Side-chain swaps in a nanobody against a Methylophilus DUF1993 protein

An arginine in a loop marked this site on the target, a DUF1993 domain-containing protein from Methylophilus. The binder was a nanobody. All structures and binding changes were computed predictions, unconfirmed by measurement.

Target sequence: MHLYDVSIAPLIRNLENLRHILQQGEEYAEQKKVAPEVLLNSRLFVDMYPLIKQVQLVSDMSKGAGARLASLEIPQYADDETSFEMLYARIDKTVEFLMQIQPAQLEGAASKEVVLTIRKVDLTFSGLDYLEKWAMPNVYFHTTTAYNILRHLGVPLGKTDYLGQKR

Starting nanobody: QVQLVESGGGLVQAGGSLRLSCAASGSALSGFAIGWYRQAPGKQRDFLAVIVSETIINYADSVKGRFTISRDNAKNTAYLQMNSLKVEDTAVYYCAALDLDQPDKDYWGQGTQVTVSS

Structure prediction before any mutation:
């Protein structure tokens, strides 16, 4: 098992599945004659992040995971999306960055030190612990939350949309 | 919404120990990452320790080996065990509840004074 196959590859697949989920949401909004902004600004509860922010977080955590494991500078994206089209572009840009990472760039990554600074808190991991305990759980958490916001609003999503379907 | 109250501060001789408590009400601490910080007069607030889960715990280098963060979810309380205290550890100590998946909402206690005398 190569580290690439349990990190970069599933990150790309998850982003593509999220893109598909969002397309279903946009189609639903059009079909029901609902302003897309209503879906984009919806949240499961008043103190939870809205759909736009959930997608931005999936993008940030995915590119951050890829960059940290590959010892690359993390690309910086502005959090300025206001439409489904802009979210697709953010996802596509994130996928493009991850697709540039080669398996050889992950040599030694499982055992190297990864440090995250979040809200002035330093979290220190091995690369494998970072991937297993932090990066992938968080990516899936926010992807699932995005799915559930849309599902809660009535978008006809099922588990296979989340896991991925052949198109 | 969570309210935090620190306790256990006070005057202690250098080399001594104190255990700070951070009691929470209003919501369960188990849903938050818990951090301890301190601020000496005229200085910026310093990070000391964080517990995200039983397997994700980190310390600032200045306190590693001397301080231990923990929590007891049944008592809705977090702790900072401070051993081998130095005069430089004199500060107001704060606990914080950090919600890692919600809009920037950090909850802070009022602080408790720790004074280490030589």
């Amino acid at each position: 098992m190569h580290l690439y196959d349990v990190s970069i590859a599933p990150l790309i697949r998850n982003l593509e599945n999220l893109r598909h989920i969002l397309q279903q949401g946009e189609e639903y909004a059009e079909q029901k004659k609902v302003a897309p902004e209503v879906l984009l600004n919806s949240r499961l509860f008043v103190d939870m992040y809205p759909l736009i922010k959930q997608v931005q977080l999936v993008s940030d955590m995915s590119k951050g995971a890829g960059a940290r494991l590959a010892s690359l500078e993390i690309p910086q994206y502005a959090d300025d999306e206001t439409s489904f089209e802009m979210l697709y572009a953010r996802i596509d840009k994130t996928v493009e960055f991850l697709m540039q990472i080669q398996p050889a760039q992950l040599e030694g990554a499982a055992s190297k030190e990864v440090v995250l600074t979040i809200r002035k808190v330093d979290l220190t991991f091995s690369g494998l612990d970072y991937l297993e305990k932090w990066a992938m759980p968080n990516v899936y958490f926010h992807t699932t939350t995005a799915y559930n916001i849309l599902r809660h609003l009535g978008v006809p999503l099922g588990k296979t949309d989340y896991l991925g379907q052949k198109r | 919404q969570v309210q935090l109250v620190e306790s256990g501060g006070g005057l202690v001789q250098a080399g001594g120990s104190l255990r700070l408590s951070c009691a929470a009400s209003g919501s369960a601490l188990s849903g938050f990452a818990i951090g301890w910080y301190r601020q000496a007069p005229g200085k910026q607030r310093d990070f000391l320790a964080v517990i995200v889960s039983e397997t994700i715990i980190n310390y600032a280098d200045s306190v590693k080996g001397r301080f231990t963060i923990s929590r007891d979810n049944a008592k809705n309380t977090a702790y900072l065990q401070m051993n081998s205290l130095k005069v430089e550890d004199t500060a107001v100590y704060y606990c914080a509840a950090l919600d890692l998946d919600q809009p920037d909402k950090d909850y802070w206690g009022q602080g408790t004074q720790v004074t280490v005398s030589s």

Numbering is sequential along each chain, with no antibody scheme. Initially, the binder's CDR3 loop met that arginine, target R119, while CDR2 lay against the target's V121 to F125 strand and helical K133. Each round made swaps in the template, the best binder so far.

Round 1. N58S and D104P: predicted binding improved over the starting design. Binder position 58 stayed against target L123, but its hydrogen bond moved from the backbone of target D122 to that of T124. Proline 104 rested on target R119, which aspartate had only grazed, while binder Q102 lost its backbone hydrogen bond to that arginine. Serine may have fitted the strand better, or proline may have stiffened CDR3. Both entered the template.

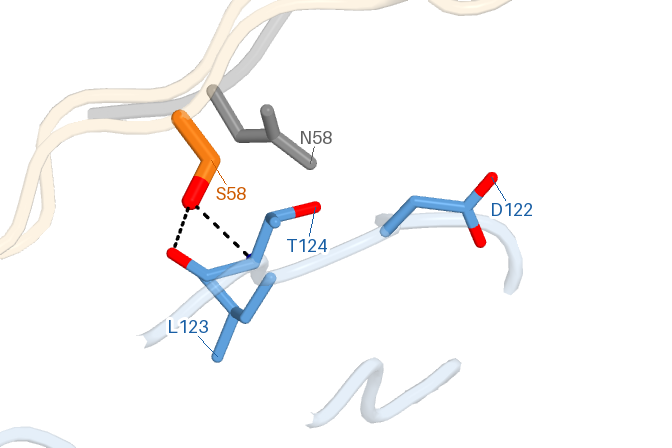
N58S beside target D122, L123 and T124, with the old side chain gray, the new one orange and target residues blue. Dashes in these pictures mark polar contacts in a single prediction; a bond that most other predictions lack is treated as absent in the text.

Round 2. Were the binder to take on S58N, Q102G and K105D, the predicted result would be weaker binding. Asparagine 58 returned its hydrogen bond to the backbone of target D122. In CDR3, glycine 102 traded packing on target Y49 for a backbone hydrogen bond, and position 105 remained peripheral. Reversing the serine swap or loosening the loop could have been responsible. The template stood.

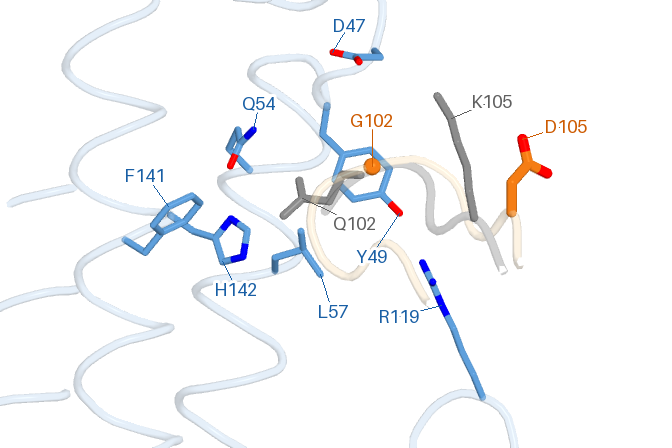
Q102G and K105D near target D47, Y49 and R119.

Round 3. With S58Y and Q102Y, the modelled complex seemed far more loosely bound. It had no reliable arrangement from which to read new contacts. Binder S58 had sat against target L123 and T124, and binder Q102 against target Y49. A tyrosine ring may have been too bulky beside the strand, but neither swap was tested alone, and neither was kept.

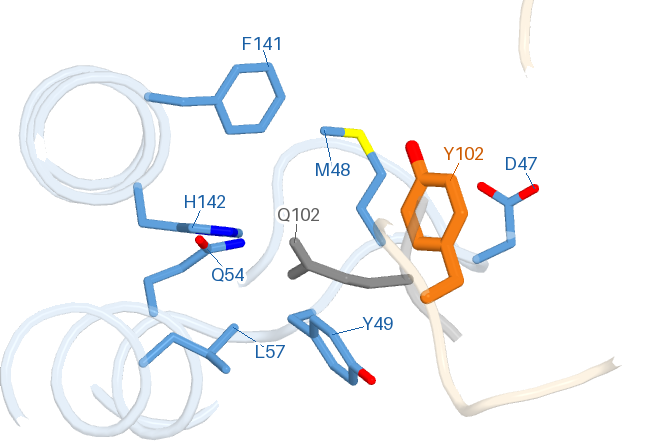
Q102Y among target Y49, Q54, F141 and H142.

Round 4. What I56V and P103G did to predicted binding was weaken it greatly. Valine 56, a carbon smaller than isoleucine, still reached target F125 and K133. Glycine 103 replaced proline's packing on target D47 and Y49 with a backbone hydrogen bond to Y49, and its binder neighbours Q102 and P104 lost their packing too. That spread suggested that proline had been holding CDR3 in shape, although valine may have contributed. Both swaps were dropped.

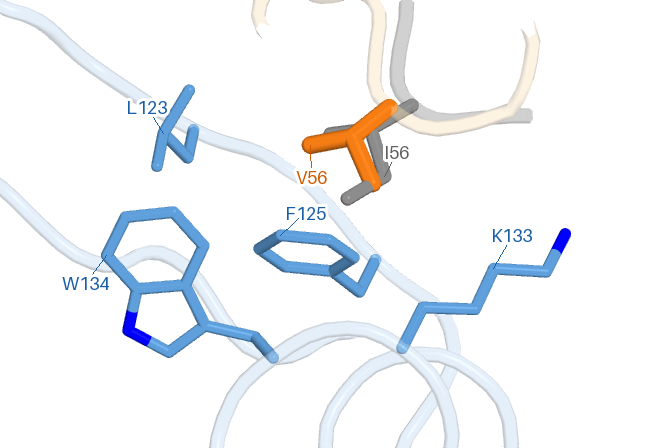
I56V beside target F125, K133 and W134.

Round 5. V50Y and I57L: computed binding deteriorated versus the template. Tyrosine 50 kept valine's contact with target V121 and extended to L123, while neither residue at binder position 57 steadily engaged the target. Binder S58 switched its hydrogen bond from the backbone of target T124 to that of D122, so the larger ring may have nudged CDR2 along the strand. The template was unchanged.

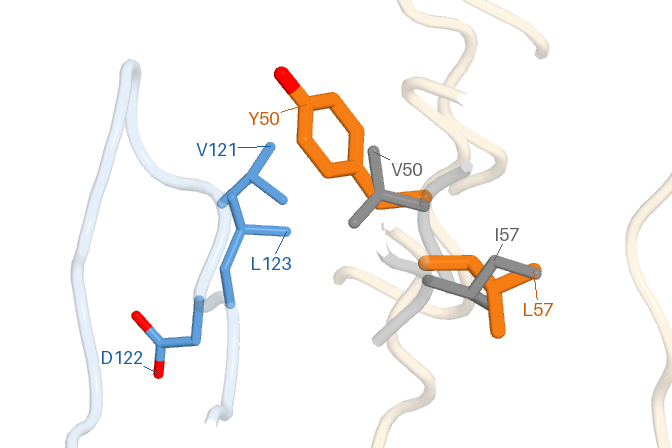
V50Y and I57L with target V121, D122 and L123.

Round 6. Giving the binder I57L, S58Y and L100H resulted in a large predicted loss of binding. The variant could not be placed with confidence and was discarded. Binder L100 had leaned on target W134, a nonpolar pairing that the more polar histidine might have spoiled. Tyrosine had again displaced the small serine beside target L123, adding to the suspicion of crowding without isolating it.

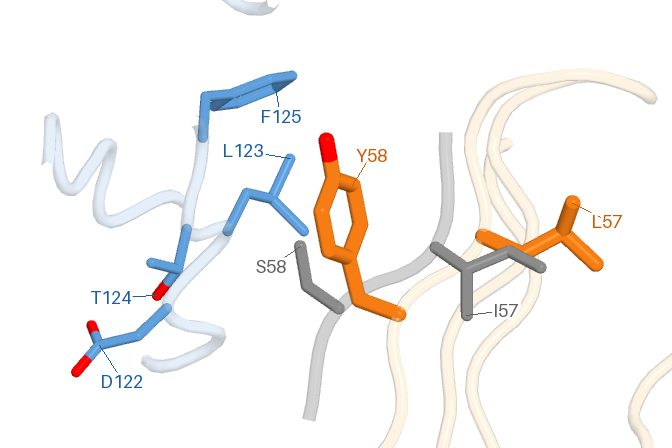
S58Y and I57L alongside target D122 through F125.

Round 7. With V52R and P104A, the complex seemed much more loosely bound in the prediction. Binder V52 had only brushed target L123 and W134, and binder P104 had rested on target R119. A long, charged arginine may have suited those hydrophobic neighbours poorly, and alanine may have relaxed CDR3, but no trustworthy structure emerged to check either idea. Neither swap went forward.

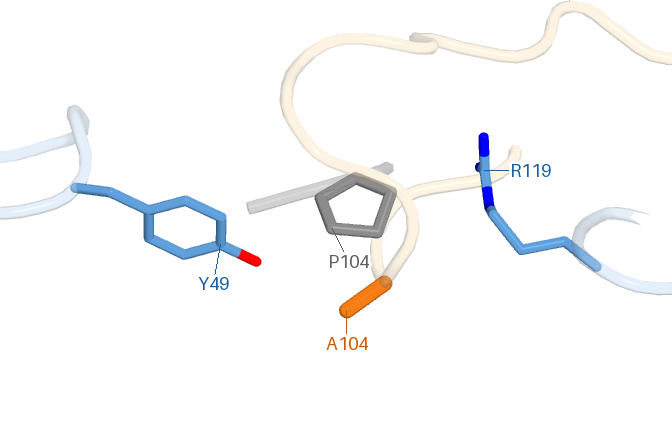
P104A near target Y49 and R119, with the variant laid onto the earlier design's pose.

Round 8. What T55E and Q102W did to computed binding was leave it about as it was. Glutamate 55 formed a salt bridge with target K133 in place of a backbone hydrogen bond. Where glutamine had packed on target Y49, tryptophan 102 also reached target L57, M61 and H142, hydrogen bonding to H142 and the Y49 backbone. These richer contacts did not explain the flat outcome, and the template stayed.

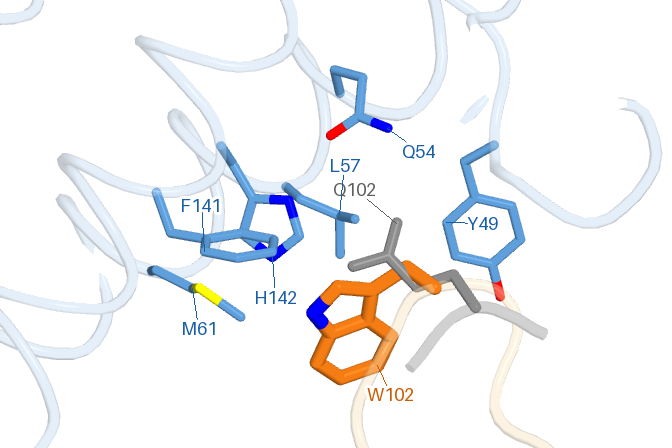
Q102W among target Y49, L57, M61 and H142.

Round 9. L98I and D99S: modelled binding improved over the template. Isoleucine 98 settled against target V121, which leucine had scarcely reached. Serine 99 kept the hydrogen bond to target R119, made through the binder's backbone. Isoleucine branches closer to the main chain and may have fitted the valine better, although removing aspartate's charge could also have helped. Both swaps were carried forward.

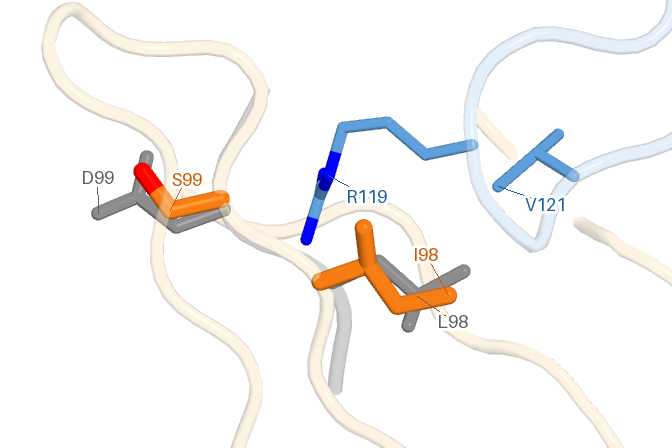
L98I and D99S beside target R119 and V121.

Round 10. Were the binder to take on G31R and T55D, the expected result would be essentially unchanged binding. Position 31, in CDR1, had no lasting target contact before or after. Aspartate 55 stayed against target K133 but lost the backbone hydrogen bond. As in round 8, an acid beside this lysine brought no evident benefit, and the swaps were set aside.

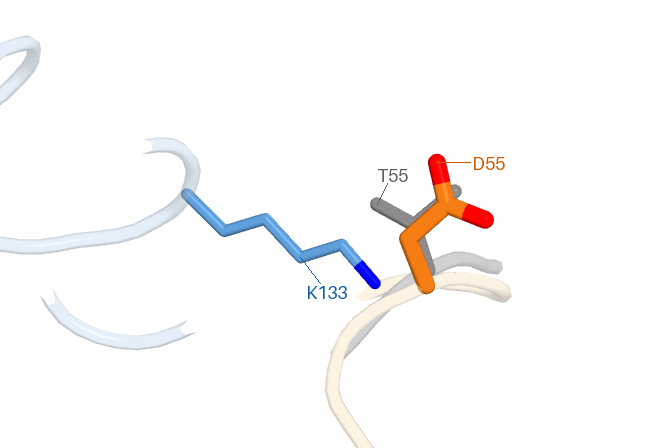
T55D next to target K133.

Round 11. With V52D and I56V, the predicted complex seemed far more loosely bound. Its geometry was too uncertain to interpret. Aspartate is costly to strip of water and may have been unwelcome near target L123 and W134. Trimming binder I56, which had covered target F125 and K133, had now accompanied a large loss twice, so either swap could have been responsible. The template remained.

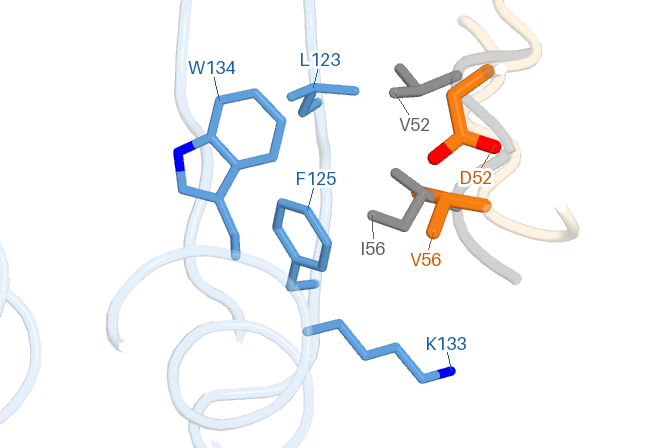
I56V and V52D near target L123, F125, K133 and W134, with the variant laid onto the earlier design's pose.

Round 12. What G31R, Q102P and K105P did to predicted binding was strengthen it. In the current template, binder Q102 had lain against target Y49 and H142 and hydrogen bonded to target M48, Q54 and H142. Proline gave all this up and rested on target D47, taking that contact over from binder P103. Binder R31 and P105 made no steady contact. The contacts alone did not explain the gain, but proline restricts the backbone, and a stiffer CDR3 may have had less freedom to lose on binding. All three swaps joined the template.

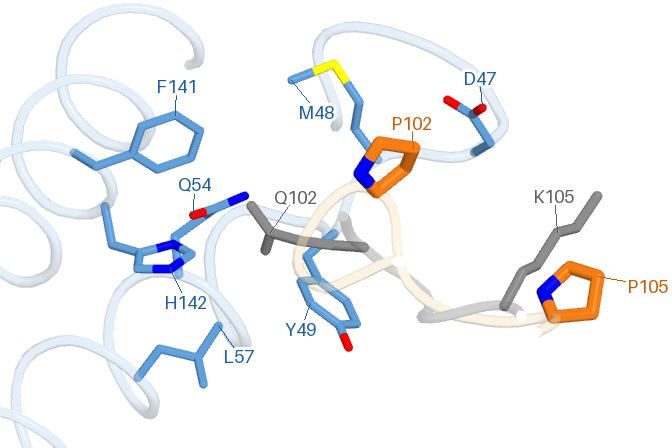
Q102P and K105P near target D47, Y49, Q54 and H142.

Round 13. I98L and D106Y: computed binding deteriorated versus the template. Leucine 98 still touched target V121. Tyrosine 106 lay against target R119 and hydrogen bonded to its backbone, but aspartate's salt bridge was gone. Losing that charge pairing was a plausible cause, though undoing the isoleucine swap could also have mattered. Neither swap was retained.

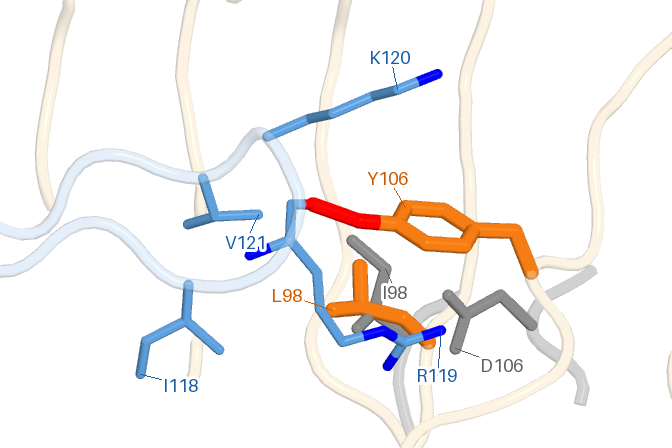
D106Y and I98L beside target R119, K120 and V121.

Round 14. Giving the binder S99G and P104E resulted in weaker predicted binding. Glycine 99 preserved the backbone hydrogen bond to target R119. Glutamate 104, despite its complementary charge, only skimmed the arginine on which proline had rested, much like the original aspartate. Both swaps probably made CDR3 more flexible, and both were discarded.

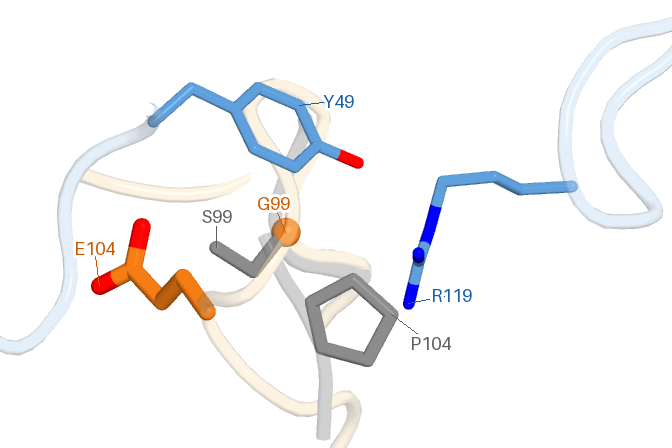
P104E and S99G with target Y49 and R119.

Round 15. With T55Y and I98M, the modelled complex seemed about as tightly bound. Tyrosine 55 lost the backbone hydrogen bond and most of the contact with target K133, while methionine 98 maintained hydrophobic packing on target V121. Both positions appeared to allow some latitude, unless opposing effects cancelled. The template was kept.

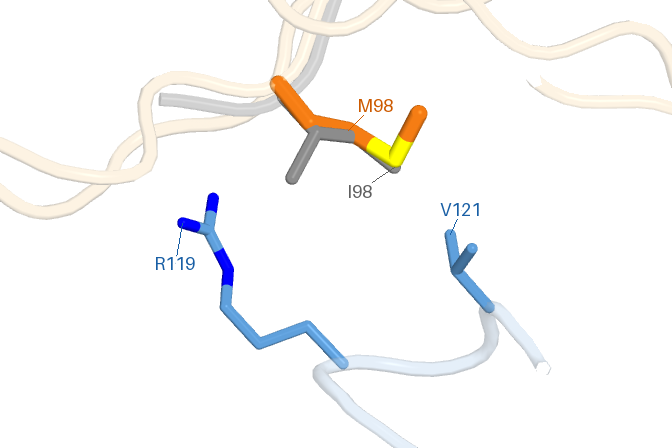
I98M beside target R119 and V121.

The best design came from round 12 and carried G31R, N58S, L98I, D99S, Q102P, D104P and K105P. It was predicted to bind far better than the start, with moderate confidence in its interface.

Final nanobody: QVQLVESGGGLVQAGGSLRLSCAASGSALSRFAIGWYRQAPGKQRDFLAVIVSETIISYADSVKGRFTISRDNAKNTAYLQMNSLKVEDTAVYYCAAISLDPPPPDYWGQGTQVTVSS

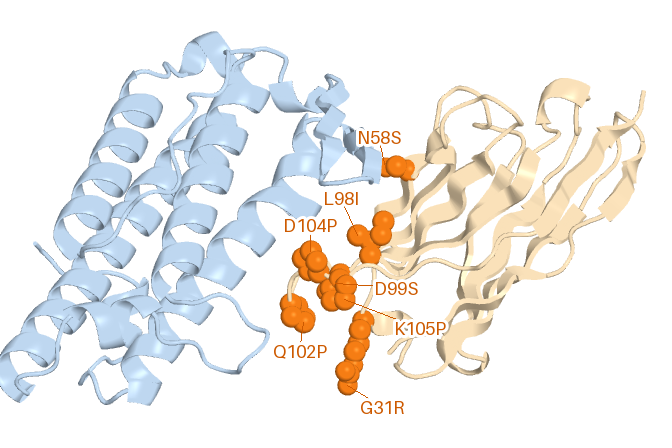
The whole final complex, with the target pale blue, the binder pale orange and side chains that differ from the start as orange spheres.

Because swaps always came in groups, the preferences at single positions remained inferences. Around target R119, the predictions favored an acid at binder 106 for the salt bridge, proline at 104 for packing and serine at 99, which bonded through its backbone. They also favored prolines at binder 102 and 103 against target D47 and Y49, within a proline-rich CDR3.

Along the target's strand and nearby helix, they favored hydrophobic side chains of moderate size: binder V50 and I98 on target V121, binder I56 on target F125 and K133, and binder L100 on target W134. A small, polar serine at binder 58 suited the backbone of target T124, while binder positions 31 and 55 appeared tolerant.

The predictions argued against glycine in CDR3, tyrosine at binder 50 or 58, charge at 52 and a shorter side chain at 56. Overall, they favored close fit and a restrained loop over simply adding contacts.